Reading a minibinder's interface with chorismate mutase

The target is a chorismate mutase from the Bacteroidota/Chlorobiota group, possibly a single domain of it: MPSPSVQELLLQVQTAPPVVPETPTEADLRPWRDRIDALDRVITYLLNERAVCANKIGHIKKKLGMPVYVPSREEDVLRNVVACNPGPLPDEAVRRLFERVIDETRSLERQRYQTEPLYDGRTGPEDE

The starting design is a 74-residue minibinder: GPMTPAEKEAERDWLEYFLAWLQRALAMLEEFLAGVRAGEPWAAFLDEEAIKKNIENAKRLIAETKERIRALDQ

The site on the target runs along a helix from Arg73 to Cys84, through a loop from Asn85 to Pro88, and on to Asp91, with Pro17, Pro18 and Trp32 nearby. The binder meets it with two helices and the loop between them. All structures and binding effects here are inferred by computation, not observed. Mutations are always in the binder, and each step is compared with the parent, the best design up to that point.

Is complex formation favoured or disfavoured by Pro2His with Phe45Tyr? It is predicted to be favoured, and both are carried forward. In the binder's loop, Phe45 only grazes target Gly87 and Pro88, whereas Tyr45 rests against target Pro17 and Trp32. Aromatic rings pair well with proline and tryptophan, so this new patch is the likelier cause. Position 2 has no lasting target contact either way.

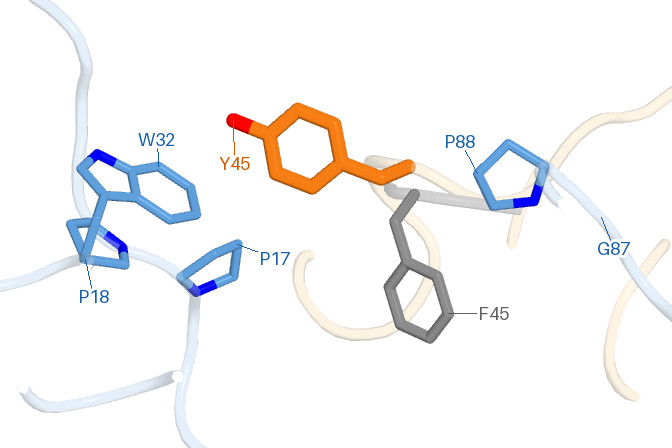
Phe45Tyr near target Pro17, Trp32, Gly87 and Pro88, with the old side chain gray, the new one orange and the target's residues blue. In every panel, a dashed line is a polar contact in that particular model; some don't hold up in repeat predictions, and the text doesn't count them.

Should Leu46Met and Asp47Tyr go into affinity maturation? No; they are predicted to undermine binding, and the parent stays. Both loop positions keep their hold on target Pro86, 46 through its side chain and 47 through a backbone hydrogen bond. Tyr47 trades contact with target Gly87 for Pro88, a small change that does not clearly explain the loss.

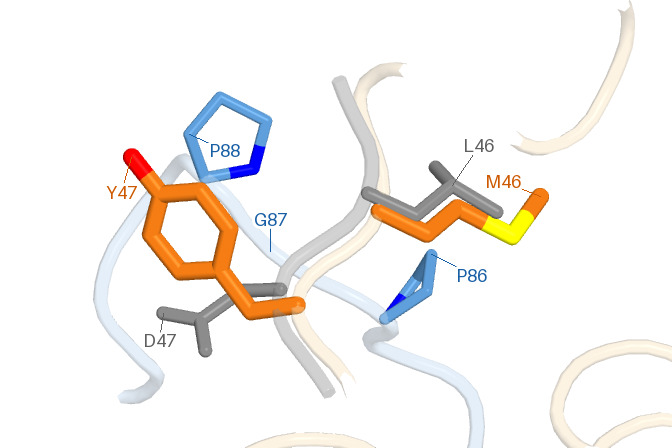
Asp47Tyr and Leu46Met beside target Pro86, Gly87 and Pro88.

What is the best estimate for Ala25Tyr with Arg68Asn: stronger, weaker or preserved binding? Much weaker, by this prediction, and the pair is dropped. The variant cannot be placed reliably on the target. In the parent, Ala25 on the first helix skims target Asn80 and Cys84, where a tyrosine may not fit. Asparagine also cannot replace the salt bridge from Arg68, on the second helix, to target Asp76.

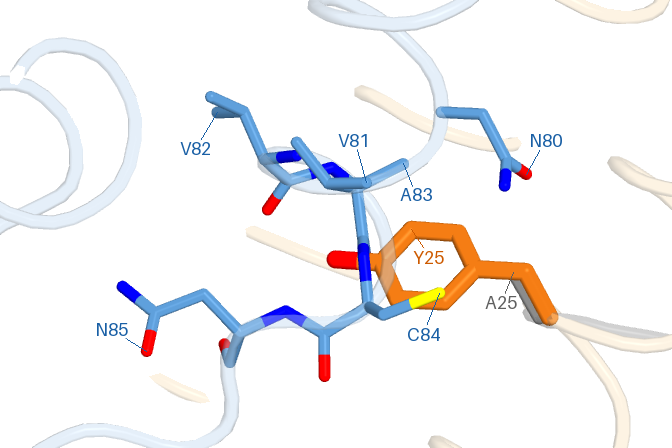
Ala25Tyr, laid onto the parent's pose, beside target Asn80 to Asn85.

Is the Phe18Tyr, Ile51Leu variant affinity-enhancing, affinity-reducing or neutral? It is predicted to be strongly affinity-reducing, with no trustworthy bound structure, and is discarded. In the parent, Phe18 on the first helix lies against target Asp76 and Asn80, and Ile51 on the second meets target Pro86. An added hydroxyl or a shifted branch could upset a close fit, but neither can be singled out.

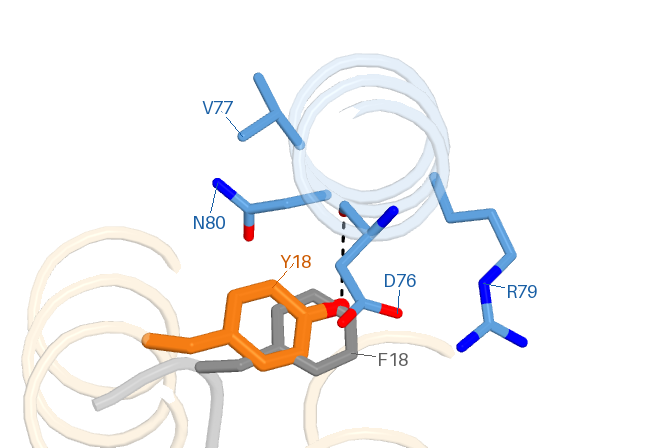
Phe18Tyr near target Asp76, Val77, Arg79 and Asn80.

Hypothetically, would Ala44Ser and Tyr45Phe make binding worse or better? Worse, as modelled, so Tyr45 stays. Loop position 44 brushes target Pro17 as either residue. Phe45, however, leaves target Pro17 and Trp32 for its old glancing contact with Gly87 and Pro88. This mirrors the first step and suggests that the hydroxyl helps seat the ring.

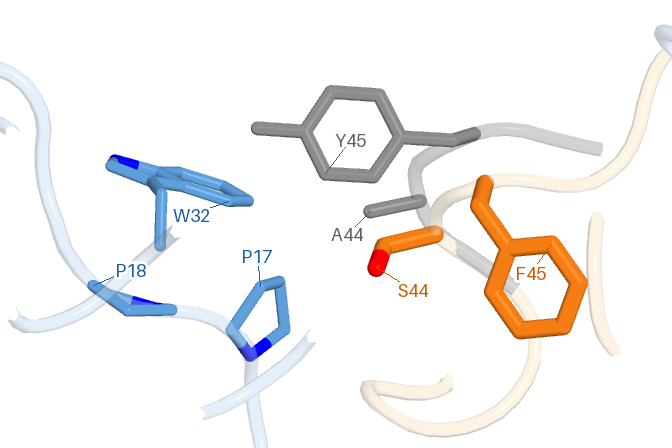
Tyr45Phe and Ala44Ser near target Pro17, Pro18 and Trp32.

Do Leu29Glu, Phe32Leu and Tyr45Gln favour or disfavour the complex? They are predicted to disfavour it heavily, leaving its arrangement uncertain, and none is kept. Together they remove the rings that meet target Pro86 (from position 32) and target Pro17 and Trp32 (from 45), and put a charge on the first helix near target Ala83 to Asn85. Each could plausibly harm a largely nonpolar contact.

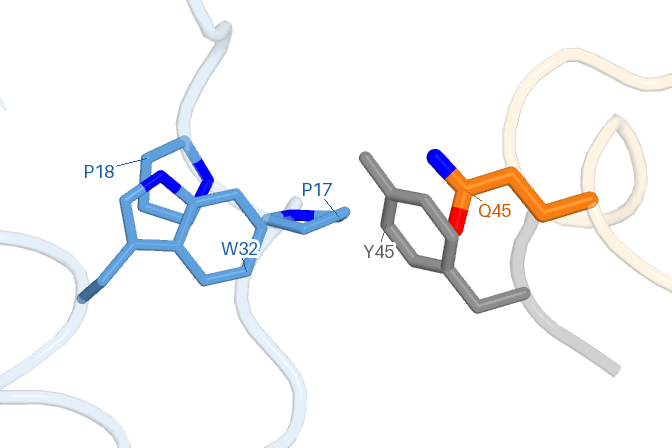
Tyr45Gln near target Pro17, Pro18 and Trp32.

Do Phe18Asn, Trp21Phe and Gly35Ala belong in an affinity-maturation round? Yes; they are predicted to boost binding, and this variant becomes the parent. All lie on the first helix. Asn18 replaces a ring pressed against polar target Asp76 and Asn80 with a hydrogen bond to Asn80. Phe21 keeps the tryptophan's contact with target Asn80 and exchanges Val77 for Cys84. Ala35 stays clear of the target but may steady the helix. The credit cannot be divided.

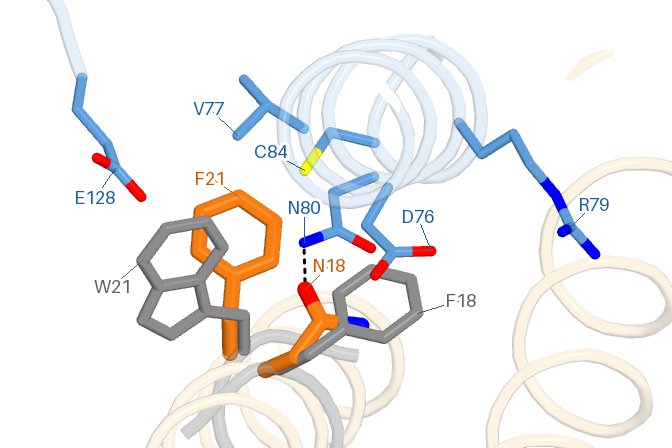
Trp21Phe and Phe18Asn near target Asp76, Val77, Asn80 and Cys84.

Are Leu22Val and Leu61Arg estimated to strengthen, weaken or preserve binding? They weaken it, by this estimate, and are left out. On the first helix, the shorter Val22 nearly loses touch with target Asn80. On the second, Leu61 lies along target Arg79; Arg61 adds hydrogen bonds to that residue's backbone and to Asn80, but brings like charges together. Binder Asn54 also loses target Val82 and Ala83, and binder Arg68 its salt bridge, which may outweigh the new bonds.

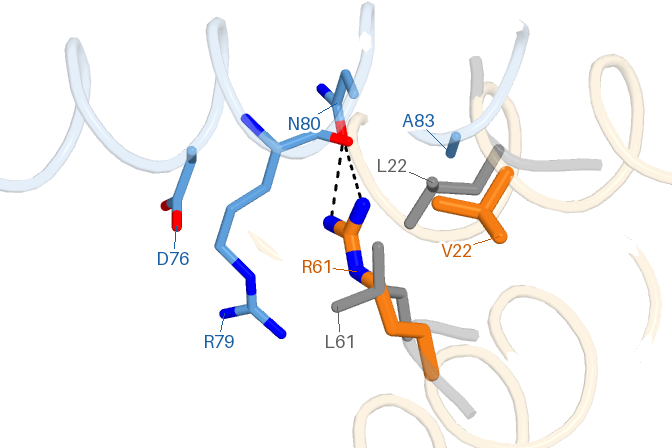
Leu61Arg and Leu22Val near target Asp76, Arg79, Asn80 and Ala83.

Which class fits Phe32Ile with Pro41Glu: enhancing, reducing or neutral? Predicted affinity is greatly reduced, and the parent stands. Ile32, on the first helix, no longer reaches target Pro86, and Glu41 in the loop keeps only a trace of proline's contact with target Ala16. Binder Asp47 and Asn54 lose contacts too, suggesting a wider loosening around the target's loop.

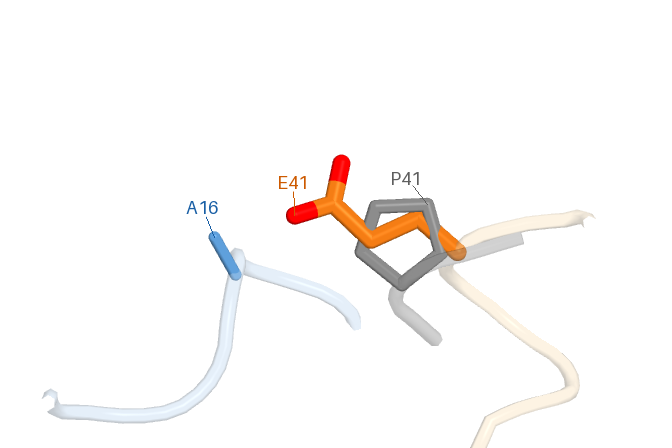
Pro41Glu beside target Ala16.

Would Asn18Phe and Asp47Ser, hypothetically, make a better or worse binder? A worse one is predicted, and neither is retained. Phe18 returns to target Asp76 and Asn80 without the hydrogen bond, while binder Phe21 loses target Cys84. Ser47 keeps the backbone bond to target Pro86 but lets go of Gly87. The result fits a polar preference at 18, though Ser47 may share the blame.

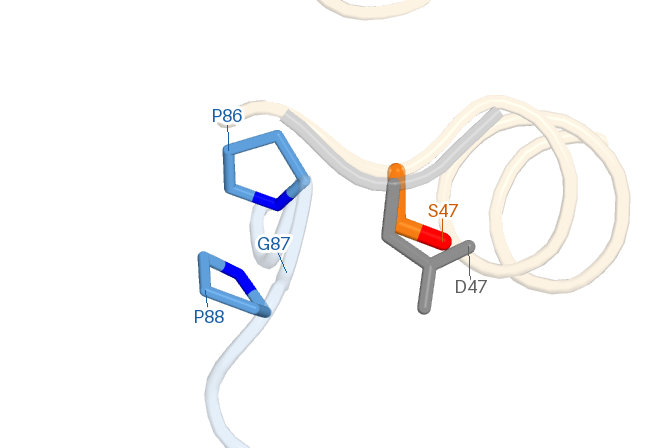
Asp47Ser beside target Pro86, Gly87 and Pro88.

Is complex formation helped or hindered by Ala50Asn with Ala58Trp? It is predicted to be severely hindered, with no dependable placement, so both alanines stay. They sit on the second helix, Ala50 just touching target Asn85 to Gly87 and Ala58 just touching target Ala83. Such light contact may mark a tight space that larger side chains would crowd.

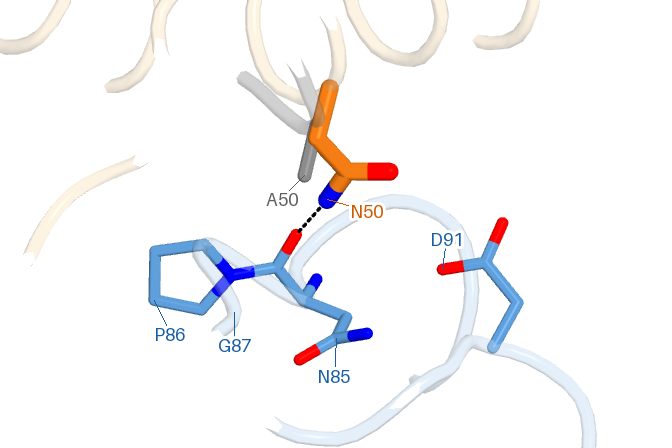
Ala50Asn near target Asn85, Pro86, Gly87 and Asp91.

Should Leu29Ser and Tyr45Phe advance to affinity maturation? No; they are expected to undermine binding badly, and the bound structure is unresolved. Tyr45Phe again removes the tyrosine that meets target Pro17 and Trp32. Its earlier appearance was less damaging, which points to Leu29Ser, although the parents differ. Leu29 only skirts target Ala83 to Pro86, so it may also support the binder's own fold.

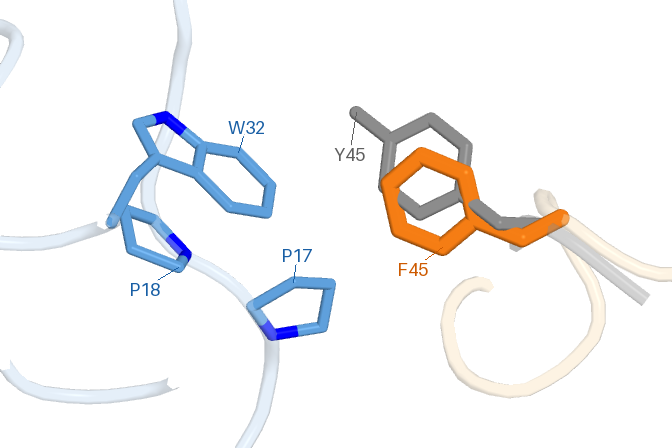
Tyr45Phe near target Pro17, Pro18 and Trp32.

On a best estimate, do Phe21Leu and Ile51Phe strengthen, weaken or preserve binding? They are predicted to weaken it sharply, and are rejected. Position 21 loses target Asn80 and Cys84, and position 51 loses target Pro86. The binder shifts, with its Met28 and Phe32 leaving target Cys84 and Pro86. New contacts from binder Tyr45 to target Thr15 and Ala16 apparently cannot compensate.

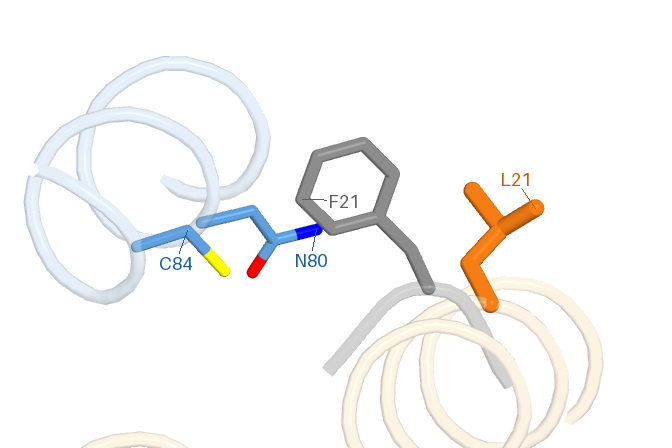
Phe21Leu near target Asn80 and Cys84.

How should Leu61Met with Arg68Lys be classed: enhancing, reducing or neutral? About neutral for predicted affinity, so the parent is retained. Met61 stays against target Arg79 and also reaches Ala83. Lys68 gives up the salt bridge to target Asp76, but also arginine's closeness to the like-charged target Arg79. Binder Glu11 loses target Arg73, and binder Leu22 loses target Asn80. Gains may offset losses, or these outer salt bridges may matter little.

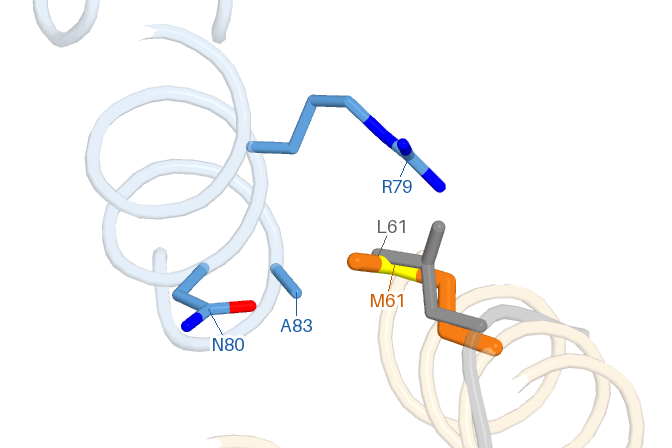
Leu61Met near target Arg79, Asn80 and Ala83.

Hypothetically, is binding better or worse with Phe21Leu and Lys53Leu? Worse, in the prediction, and both are dropped. Leu21 still meets target Asn80 but falls short of Cys84. On the second helix, Leu53 cannot form lysine's salt bridge with target Asp91. Binder Asn18 also loses its hydrogen bond, and binder Asn54 its contacts with target Val82 and Ala83, so either mutation could be responsible.

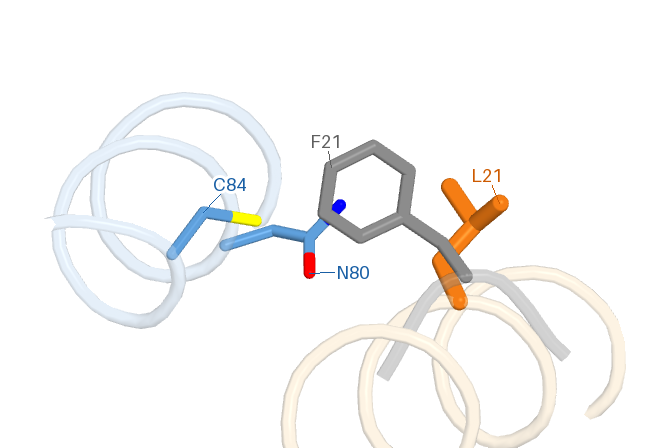
Phe21Leu near target Asn80 and Cys84.

Do Asn18His and Glu64Gln favour or disfavour the complex? They are predicted to disfavour it, and the parent is unchanged. His18 keeps a hydrogen bond to target Asn80 and leans on Asp76, while target Cys84 passes from binder Phe21 to Ala25. On the second helix, uncharged Gln64 loses the salt bridge to target Arg79. The lost charge, the bulkier ring or both may be at fault.

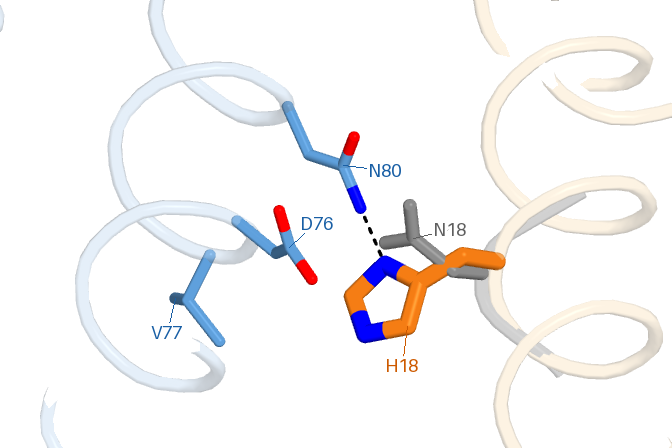
Asn18His near target Asp76, Val77 and Asn80.

Are Leu46His and Glu64Met worth taking into affinity maturation? No; they are predicted to undermine binding. His46 stays on target Pro86 and adds a hydrogen bond to the Gly87 backbone, though binder Asp47 loses contact with that glycine. Met64 abandons target Arg79. Both replacements of Glu64 accompany a setback, which suggests that its salt bridge is useful.

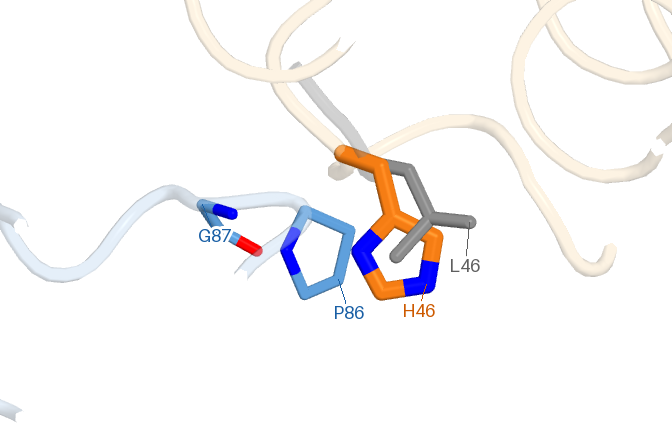
Leu46His beside target Pro86 and Gly87.

What is the best estimate for Gly1Asn with Asn18Ser: stronger, weaker or preserved binding? Stronger, by this prediction, and both are carried forward. Position 1 has no stable target contact before or after, and Ser18 hydrogen-bonds to target Asn80 just as Asn18 does. These contacts do not explain the gain, though a smaller side chain may let the helix settle closer.

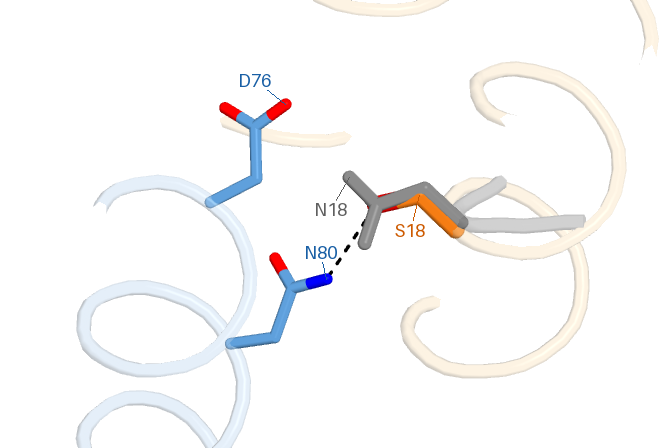
Asn18Ser near target Asp76 and Asn80.

Is the Phe21Leu, Arg60Lys variant affinity-enhancing, affinity-reducing or neutral? It is computed to be strongly affinity-reducing and is not kept. Phe21 spans target Asn80, Val81 and Cys84, whereas Leu21 merely brushes Asn80. Lys60, on the second helix, withdraws from the like-charged target Arg79, which should do no harm. Binder Leu29 and Asn54 lose contacts as well. Every variant with Leu21 fares worse, so the missing ring is the likelier cause.

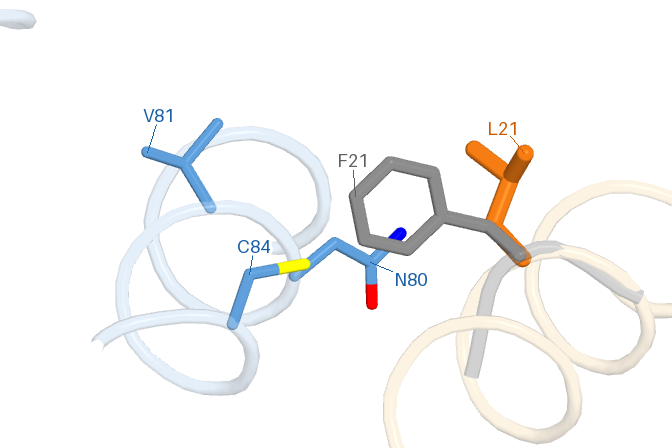
Phe21Leu near target Asn80, Val81 and Cys84.

The best design overall carries Gly1Asn, Pro2His, Phe18Ser, Trp21Phe, Gly35Ala and Phe45Tyr. It is predicted to bind far better than the start, with a confidently modelled interface: NHMTPAEKEAERDWLEYSLAFLQRALAMLEEFLAAVRAGEPWAAYLDEEAIKKNIENAKRLIAETKERIRALDQ

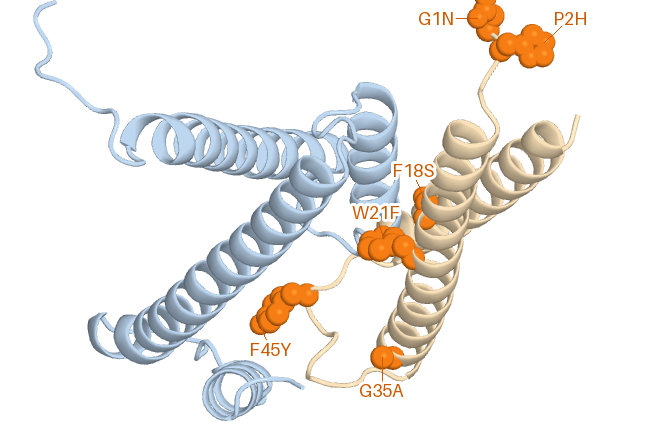
The whole final complex, with the target pale blue, the binder pale orange and side chains that differ from the start as orange spheres.

What does this target want from a binder? Since mutations come in groups, the lessons for single positions are inferences. The predictions favour nonpolar cover for target Cys84 and Pro86, supplied by binder Phe21, Ala25, Met28, Leu29, Phe32, Leu46 and Ile51, with a backbone hydrogen bond from Asp47 to target Pro86. They favour phenylalanine over leucine at binder position 21, tyrosine at 45 to reach target Pro17 and Trp32, and a small polar side chain at 18 to bond with target Asn80.

Around that centre, the predictions favour keeping binder Glu64 opposite target Arg79, binder Lys53 opposite target Asp91, and a nonpolar chain at 61. Binder Trp14, against target Arg73, Asp76 and Val77, and binder Asn54, bonded to target Asp91 and the nearby backbone, also carry the modelled interface but are never varied. The salt bridges from binder Glu11 and Arg68 appear more negotiable.

The predictions argue against bulk at binder positions 25, 50 and 58, rings at 18, polar residues at 29, replacing Phe32 or Ile51, and added positive charge beside target Arg79. Above all, they favour preserving the close fit around target Asn80 to Pro86 over gaining a hydrogen bond at its expense.